Interviewer: The target is a LacI/GalR-like sensor domain-containing transcriptional regulator from Planotetraspora mira: MPNEEGTKAATNHLADRGCRRIAIVTGRASDDVNMVTRRRCGYLAALAERGIGVDPALLFSLDDASMEAGREAARSLVDSGHEIDGVVAVTDTVALGVLRGLADRGLRVPEDVRLIGFDDIPESGFTVPSLSTVAPDHRWMAERAVELVAQRIRAPLRPTVQYIAPFELMIRESTR

The starting design is a 64-residue minibinder: GFNYSFERFLSGLKEELEEYHDKGIISKDILEELRKKLEEEYEEYDSEDPDKFVEFLQETVDNL

Structure prediction before any mutation:
């Protein structure tokens, strides 16, 4: 999974579009969840490269990665008065919740708040606005995984290998 | 969302394992053992990180 690299690109895209107060909405807050930790690192790396200070109130952690949790996170971010203009949602499922939560508070996407997710689920092309997202190359990941397994069968003493999967940044209405 | 990416990865993984068997790269016995393991992991997880699953598969073949 391009967890760090994809989220860094997503955060940079929001900043390129003029967002100044970018929140991240992550899934489960667990020290052992590699995906959540690496996606948070991508967000932080993008801010650091741009000299944007990290506001802890804009690092919003969920108990779970549900649409309802994303809805509540968006409501809370707005109600807290942080004046967010960009949101990186850890998944498209969370982003769908955020989209609804912003609408519950009368905020428009992309006009008031830009929103980008991760996964490129089918629904992301059908929301109003259509959802910008990170699209991992799942076929490349599957091919690489089988190649690693086959190599390891032949040479089992090799250390485990990690990959950075390729991805596309799908630019849709939610960040235009 | 998180489950969607894992399901897409898992579907592609199953197809690629069959292709490797068809090409003679892995044996039928290894294919079936890996298929069993994929089914067991899919049934028992609420949510799975694809990167951890790849690490798990690498370790699993050490025991074959």
């Amino acid at each position: 999974m391009p967890n760090e690299e994809g989220t860094k690109a997503a955060t940079n895209h929001l900043a390129d579009r003029g967002c100044r107060r970018i929140a991240i909405v992550t899934g489960r807050a667990s020290d052992d969840v590699n995906m959540v930790t690496r996606r948070r690192c991508g967000y932080l790396a993008a801010l650091a490269e741009r000299g944007i200070g990290v506001d802890p109130a804009l690092l919003f952690s969920l108990d779970d990665a549900s649409m309802e949790a994303g809805r509540e996170a968006a409501r809370s971010l707005v109600d807290s008065g942080h004046e967010i203009d960009g949101v990186v949602a850890v998944t498209d499922t969370v982003a769908l919740g955020v989209l609804r939560g912003l609408a519950d508070r009368g905020l428009r996407v992309p006009e008031d708040v830009r929103l980008i997710g991760f996964d490129d689920i089918p629904e992301s092309g059908f929301t109003v606005p259509s959802l910008s997202t990170v699209a991992p190359d799942h076929r490349w990941m599957a091919e690489r995984a089988v190649e690693l397994v086959a190599q390891r069968i032949r040479a089992p003493l090799r250390p485990t290998v990690q990959y950075i999967a390729p991805f596309e940044l799908m630019i849709r209405e939610s960040t235009r | 969302g998180f489950n969607y990416s894992f399901e897409r990865f898992l579907s592609g993984l199953k197809e690629e394992l069959e292709e490797y068997h068809d090409k003679g790269i892995i044996s039928k016995d290894i294919l079936e053992e890996l298929r069993k393991k994929l089914e067991e992991e899919y049934e028992e997880y609420d949510s799975e990180d694809p990167d951890k699953f790849v690490e798990f598969l690498q370790e699993t073949v050490d025991n074959l």

Where do they meet?

Designer: The binder's first and third helices lie along the target helix spanning H138 to R154, while its N-terminal end reaches the target's M35, T93, I121 and P122. The structures are models, and every verdict on binding is a prediction drawn from them, not a measurement.

Interviewer: Each step mutates the binder's parent sequence, the best so far. What comes of Y4F, in helix 1, with I26M, in a loop?

Designer: Predicted binding is reduced. F4 still rests on the target's I121 and P122, and M26, like I26, only grazes its A150 and I153. Losing the tyrosine hydroxyl may matter, but the contacts don't show why.

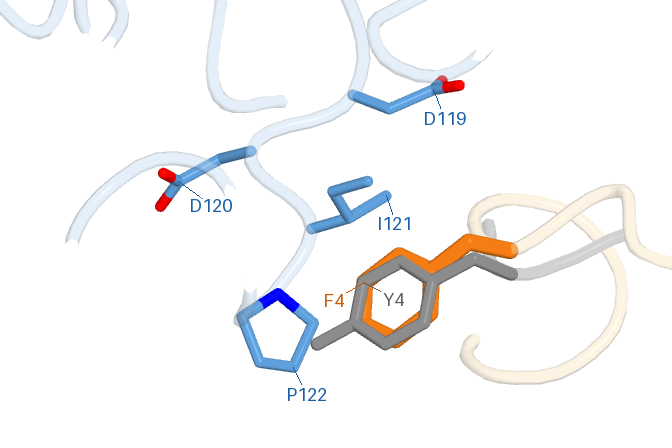
Y4F near target D119, I121 and P122, with the old side chain gray, the new one orange and target residues blue. The close-ups each come from a single predicted structure, whose polar contacts are dashed; the description keeps to bonds found in a majority of the models.

Interviewer: What about F9M, in helix 1?

Designer: It reduces predicted binding. F9 covers the target's M141, A142 and A145, whereas the methionine variant has no reliable placement. Small alanines leave room for a broad ring, which a flexible chain probably fills less well.

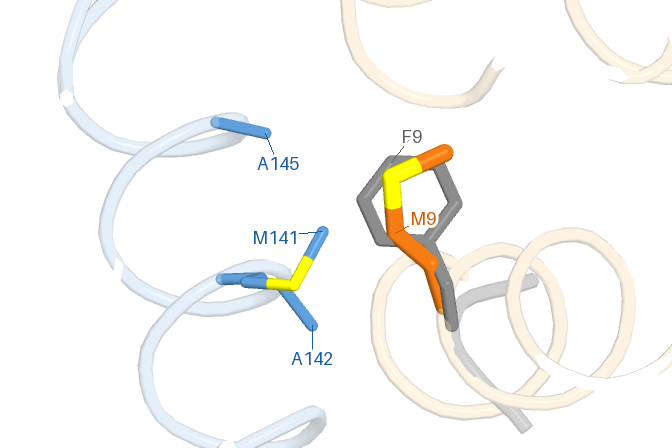
F9M beside target M141, A142 and A145.

Interviewer: And E15D with K52R, both keeping their charge?

Designer: Predicted binding is essentially unchanged, so the parent stays. Neither residue at 15 holds a steady contact, and R52 only brushes the target's D32 and V33. The binder's D51 gains a salt bridge to target R38, without evident benefit.

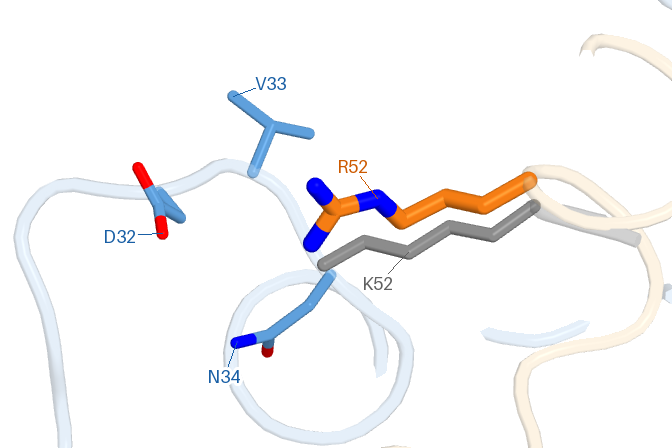
K52R near target D32, V33 and N34.

Interviewer: What happens with L17V in helix 1 and V54W in helix 3?

Designer: Predicted binding is sharply reduced. In the parent, L17 meets the target's V146 and V54 its A145; the variant cannot be placed with confidence. Valine may fall short, or tryptophan may crowd the neighboring target helix.

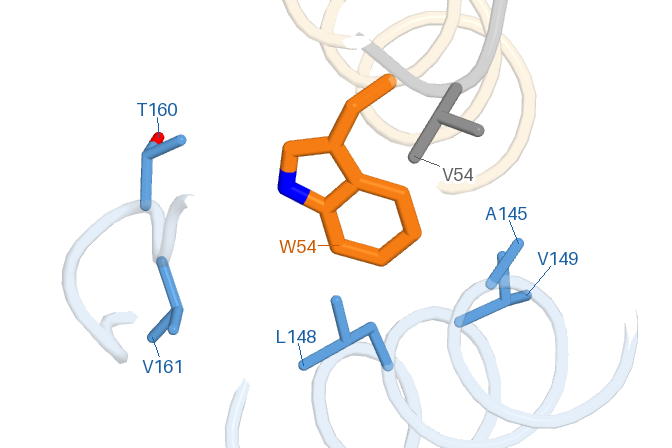
V54W among target A145, L148, V149, T160 and V161.

Interviewer: Next is D51Q, in helix 3.

Designer: Predicted binding improves, and this becomes the parent sequence. D51 hydrogen-bonds to the backbone of target M1. Q51 instead bonds to the backbone of target V161 and Y163 and lies against Q162 and Y163. Glutamine is longer and can donate as well as accept hydrogen bonds, which plausibly suits exposed backbone. The binder's E15 also gains a salt bridge to target R139.

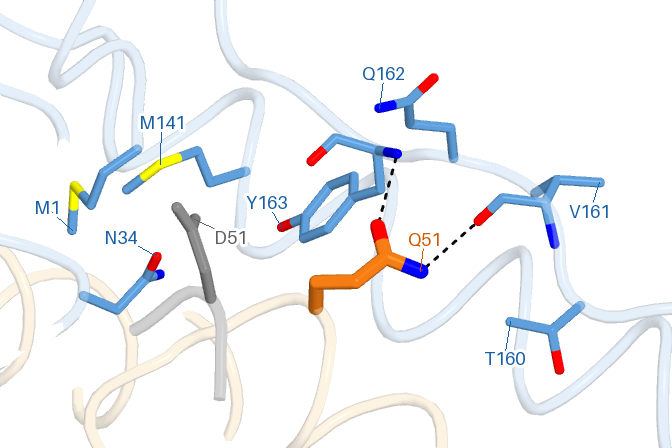
D51Q with target M1, V161, Q162 and Y163.

Interviewer: How do E16T and E19K, in helix 1, fare?

Designer: They improve predicted binding, and both carry forward. T16 keeps E16's packing on the target's E143 and V146 without setting a negative charge beside E143. The binder's Y20 also gains a hydrogen bond to target E147. Relieved repulsion is a likely reason, although K19 brings a like charge near target R139 where E19 had no steady contact. Neither mutation is tested alone.

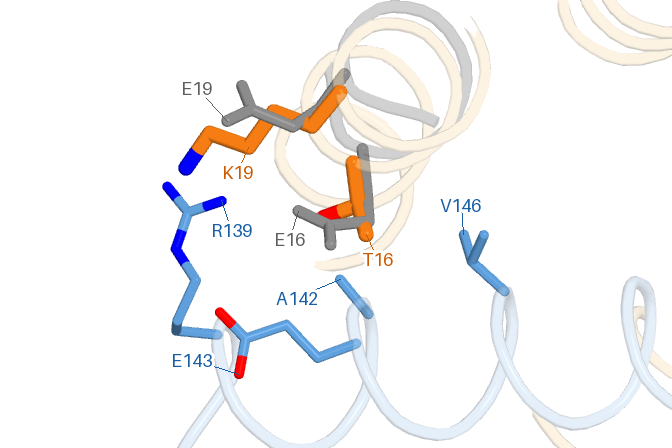
E16T and E19K near target R139, E143 and V146.

Interviewer: Then L17F, with L34F in helix 2?

Designer: The pair greatly reduces predicted binding. F17 still meets the target's V146, and F34 presses on its V149, which L34 hardly reached. But the binder's distant F2 loses target M35, V36 and A65, so the added bulk may shift the whole binder.

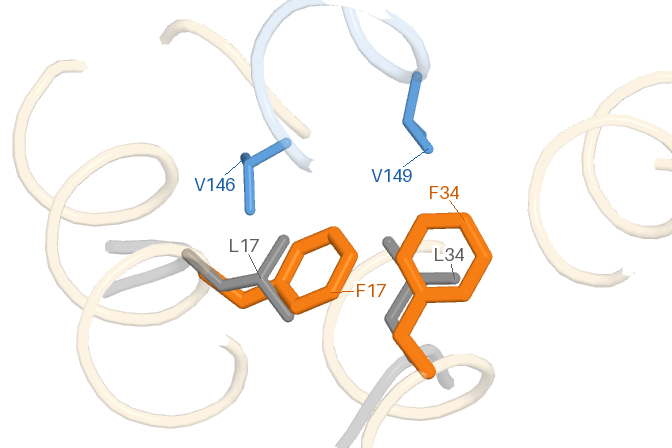
L17F and L34F with target V146 and V149.

Interviewer: What of F9L with E15D?

Designer: Here predicted binding is much reduced. L9 keeps the target's M141 and A142 and picks up M1, but loses A145. The shorter D15 gives up the salt bridge to target R139. Either loss could contribute.

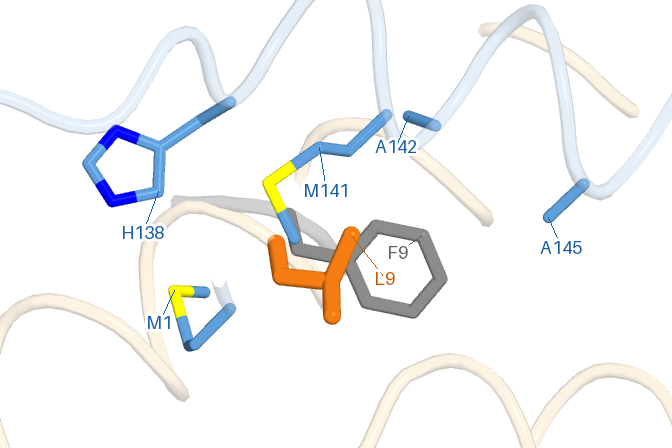
F9L beside target M1, M141, A142 and A145.

Interviewer: And Q51D, restoring the aspartate?

Designer: Predicted binding is reduced. D51 returns to the target's M1 and makes a backbone hydrogen bond to Q162, but lacks glutamine's packing on Q162 and Y163. The binder's Q58 also loses its bond to the backbone of target L148. So the preference for glutamine holds in both directions.

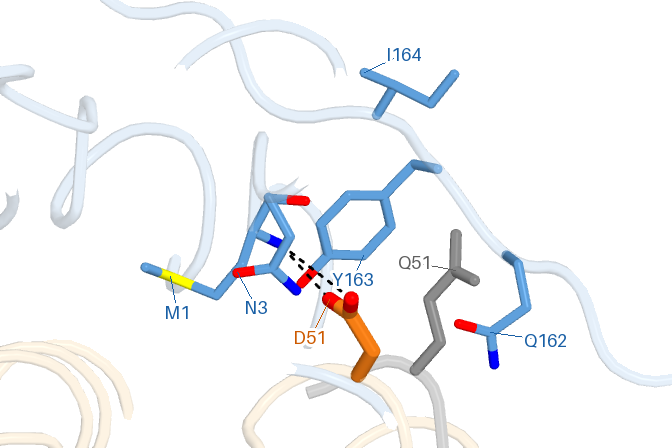
Q51D near target M1, Q162 and Y163.

Interviewer: What follows from Y4E and Q51R?

Designer: A steep reduction in predicted binding, with no dependable pose. Y4 lies on the target's D119, I121 and P122, and Q51 on its Q162 and Y163. Glutamate would replace a ring with negative charge near D119, and arginine may fit glutamine's place poorly.

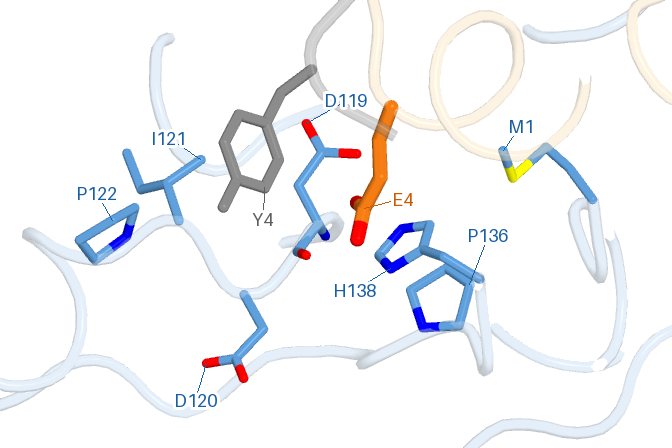
Y4E, overlaid on the parent's pose, near target D119, I121 and P122.

Interviewer: How about Y4I with E15D?

Designer: Predicted binding is again heavily reduced, and the binder's position is uncertain. Branched isoleucine may not reproduce tyrosine's flat contact with target I121 and P122, though E15's salt bridge to target R139 is also at stake.

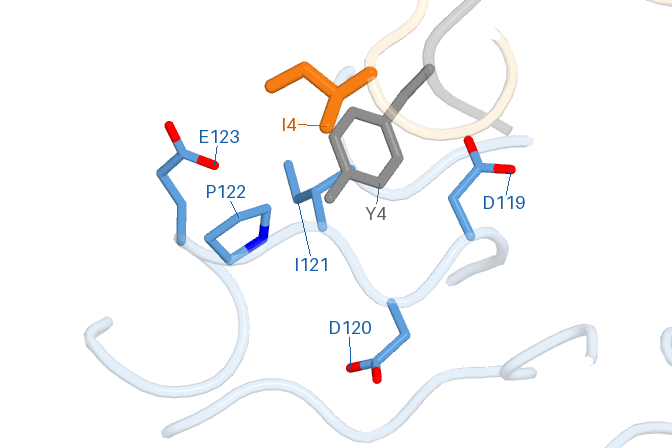
Y4I beside target D119, I121 and P122.

Interviewer: Now P50G and Q58L, both in helix 3.

Designer: They reduce predicted binding severely, leaving no trustworthy pose. In the parent, P50 rests on the target's M1 and M141, while Q58 hydrogen-bonds to its R152 and L148 backbone. Glycine removes packing surface and may loosen the helix; leucine's side chain cannot hydrogen-bond.

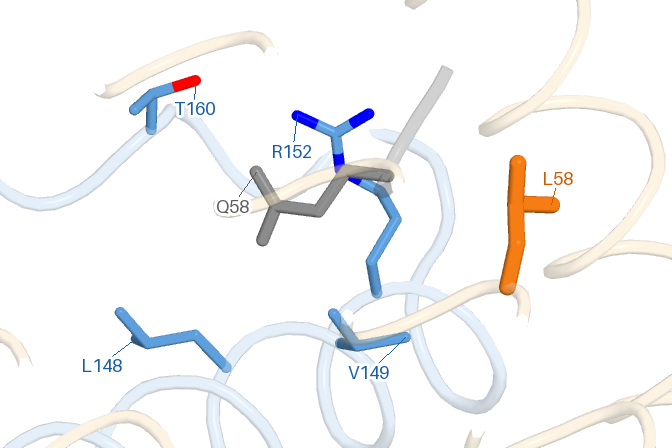
Q58L, overlaid on the parent's pose, with target L148, V149 and R152.

Interviewer: And Q51G with Q58N?

Designer: Predicted binding is reduced by a wide margin. G51 loses hold of the target's Q162 and Y163. N58 still touches target R152, but loses V149 and the hydrogen bonds to L148 and R152. The binder's F2 slips from its patch too. Shortening both side chains probably leaves helix 3 poorly seated.

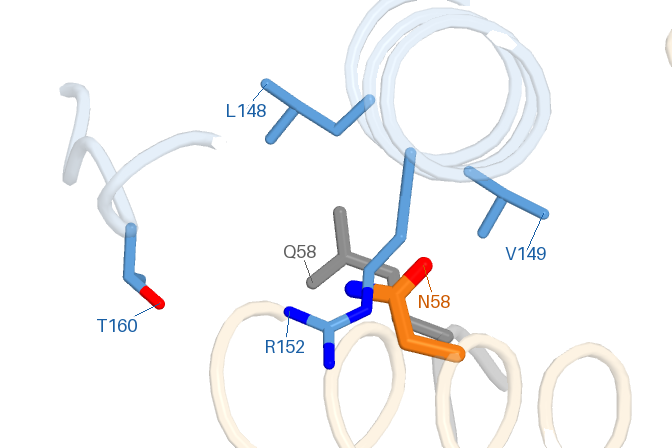
Q58N near target L148, V149 and R152.

Interviewer: What do L17K and Y20W do?

Designer: They greatly reduce predicted binding, and the model finds no convincing placement. Both original residues cover the target's V146, with Y20 extending to its E147 and A150. Lysine brings charge to a nonpolar contact, and tryptophan is bulkier and lacks the hydroxyl available to E147.

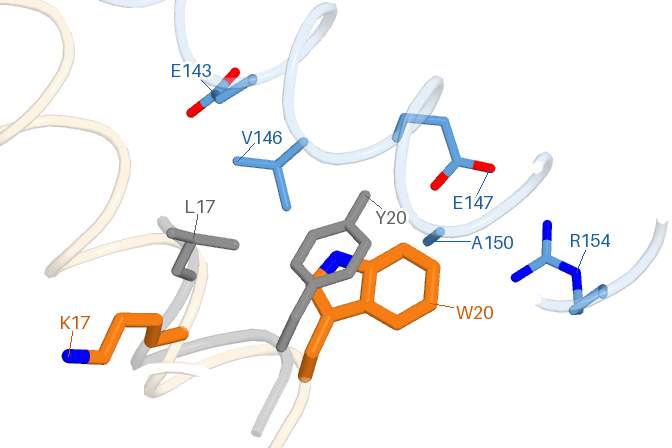
Y20W and L17K, overlaid on the parent's pose, near target V146, E147 and A150.

Interviewer: Suppose L17K comes with F6Y instead?

Designer: Predicted binding is strongly reduced here too, without a settled pose. F6 only skims the target's M1, so suspicion falls on the shared lysine, facing target V146. Still, a hydroxyl at 6 could disturb the binder's own fold.

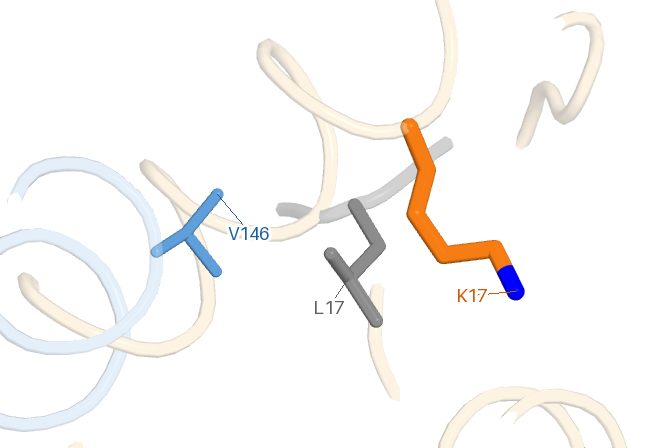
L17K, overlaid on the parent's pose, beside target V146.

Interviewer: What about F9L with Y20F?

Designer: The result is a large reduction in predicted binding and no reliable arrangement. Leucine removes the ring over the target's M141, A142 and A145, and phenylalanine cannot make Y20's hydrogen bond to target E147. Their effects can't be separated.

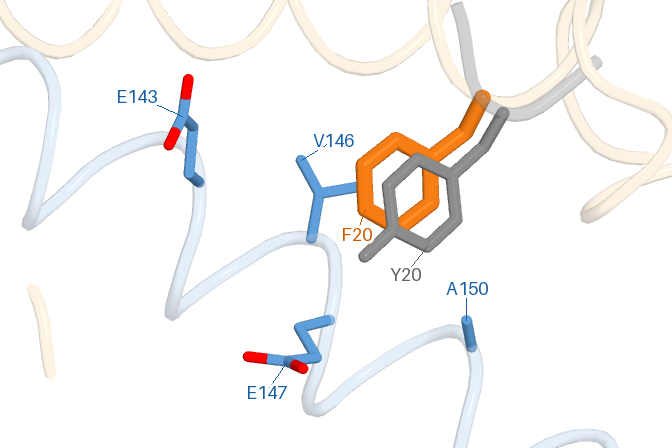
Y20F near target V146, E147 and A150.

Interviewer: Next come R8K and L13I, in helix 1.

Designer: Predicted binding is improved, and both join the parent sequence. K8 lies on the target's H138 just as R8 does. Where L13 meets target V146, I13 also reaches A142 and A145. Its branched shape may fit that shallow nonpolar surface better, though the gain belongs to the pair.

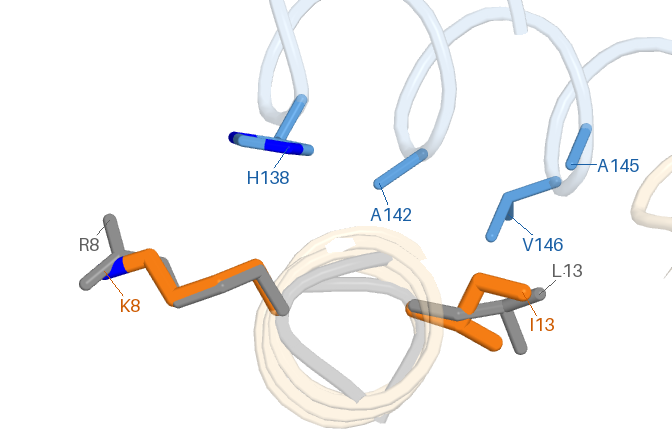
L13I and R8K with target H138, A142, A145 and V146.

Interviewer: And S47Q, in a loop, with Q58L?

Designer: Predicted binding is about unchanged, so neither is kept. S47 scarcely reaches the target's N34 and M35, and Q47 makes no lasting contact. L58 loses the hydrogen bonds but keeps the packing on target V149 and R152, which may be enough. That points toward P50G in the earlier pairing, although the parent differs.

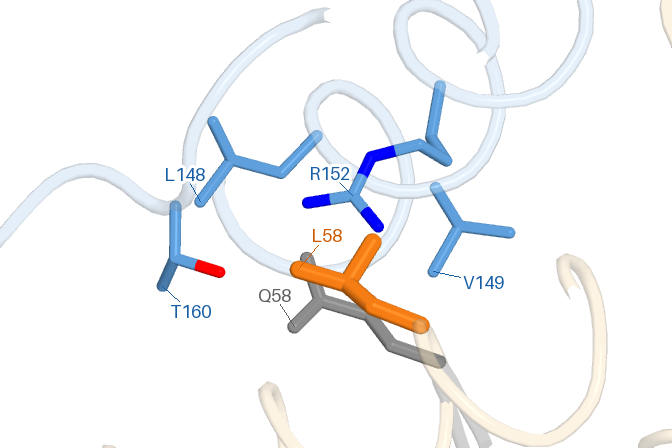
Q58L beside target L148, V149 and R152.

Interviewer: What does S5P do, in helix 1?

Designer: It reduces predicted binding. S5 hydrogen-bonds to the target's D119 and H138; P5 merely rests against them, and the binder's Y4 loses contact with D119. Proline has neither a hydroxyl nor a backbone NH to donate, a likely drawback beside these polar residues.

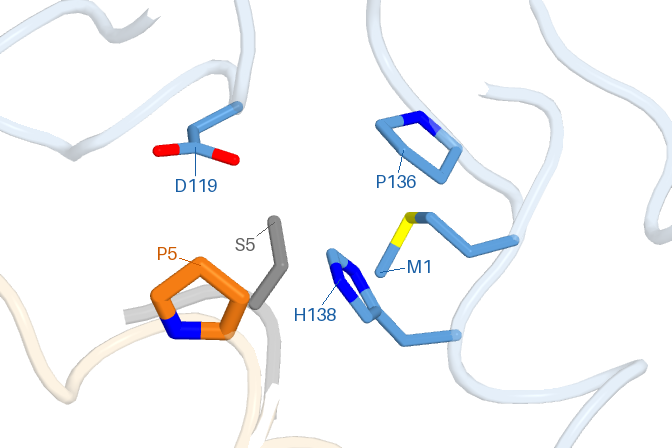
S5P near target M1, D119 and H138.

Interviewer: Which design comes out best?

Designer: The one carrying R8K, L13I, E16T, E19K and D51Q. Its predicted binding is greatly improved over the start, and its modeled interface is confident: GFNYSFEKFLSGIKETLEKYHDKGIISKDILEELRKKLEEEYEEYDSEDPQKFVEFLQETVDNL

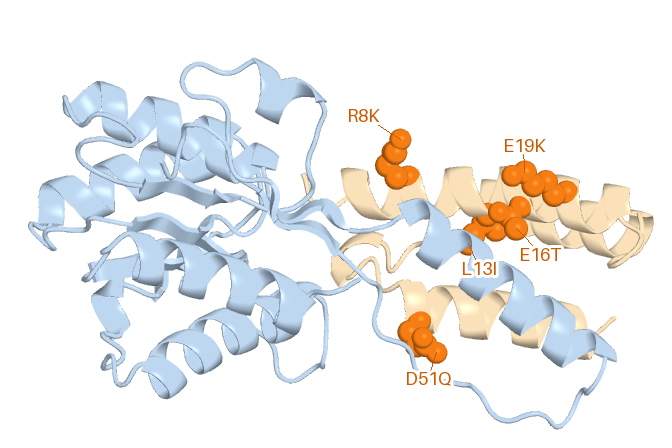
The final complex, with the target pale blue, the binder pale orange and side chains that differ from the start as orange spheres.

Interviewer: So what does this target want from a binder?

Designer: The predictions favor close nonpolar packing along the target's M141 to I153 stretch. That means the binder's F9 ring over A142 and A145, with I13, L17 and V54 nearby, P50 against M141, and Y20 covering V146 while bonding to E147.

Around that core, they favor tyrosine at binder position 4 against target I121 and P122, serine at 5 bonding to D119 and H138, glutamine at 51 along V161 to Y163, and an uncharged residue at 16 beside E143. Position 58 appears to accept glutamine or leucine, both long enough to reach target V149. The binder's F2 near target V36 and its D62 salt bridge to R152 also contribute contacts, though neither is mutated.

The predictions disfavor methionine at 9, proline at 5 and aspartate at 51. With less certainty, because the mutations come in pairs, they argue against replacing either interface tyrosine, changing the size or charge of L17, adding bulk at 34 or 54, and putting glycine at 50 or 51.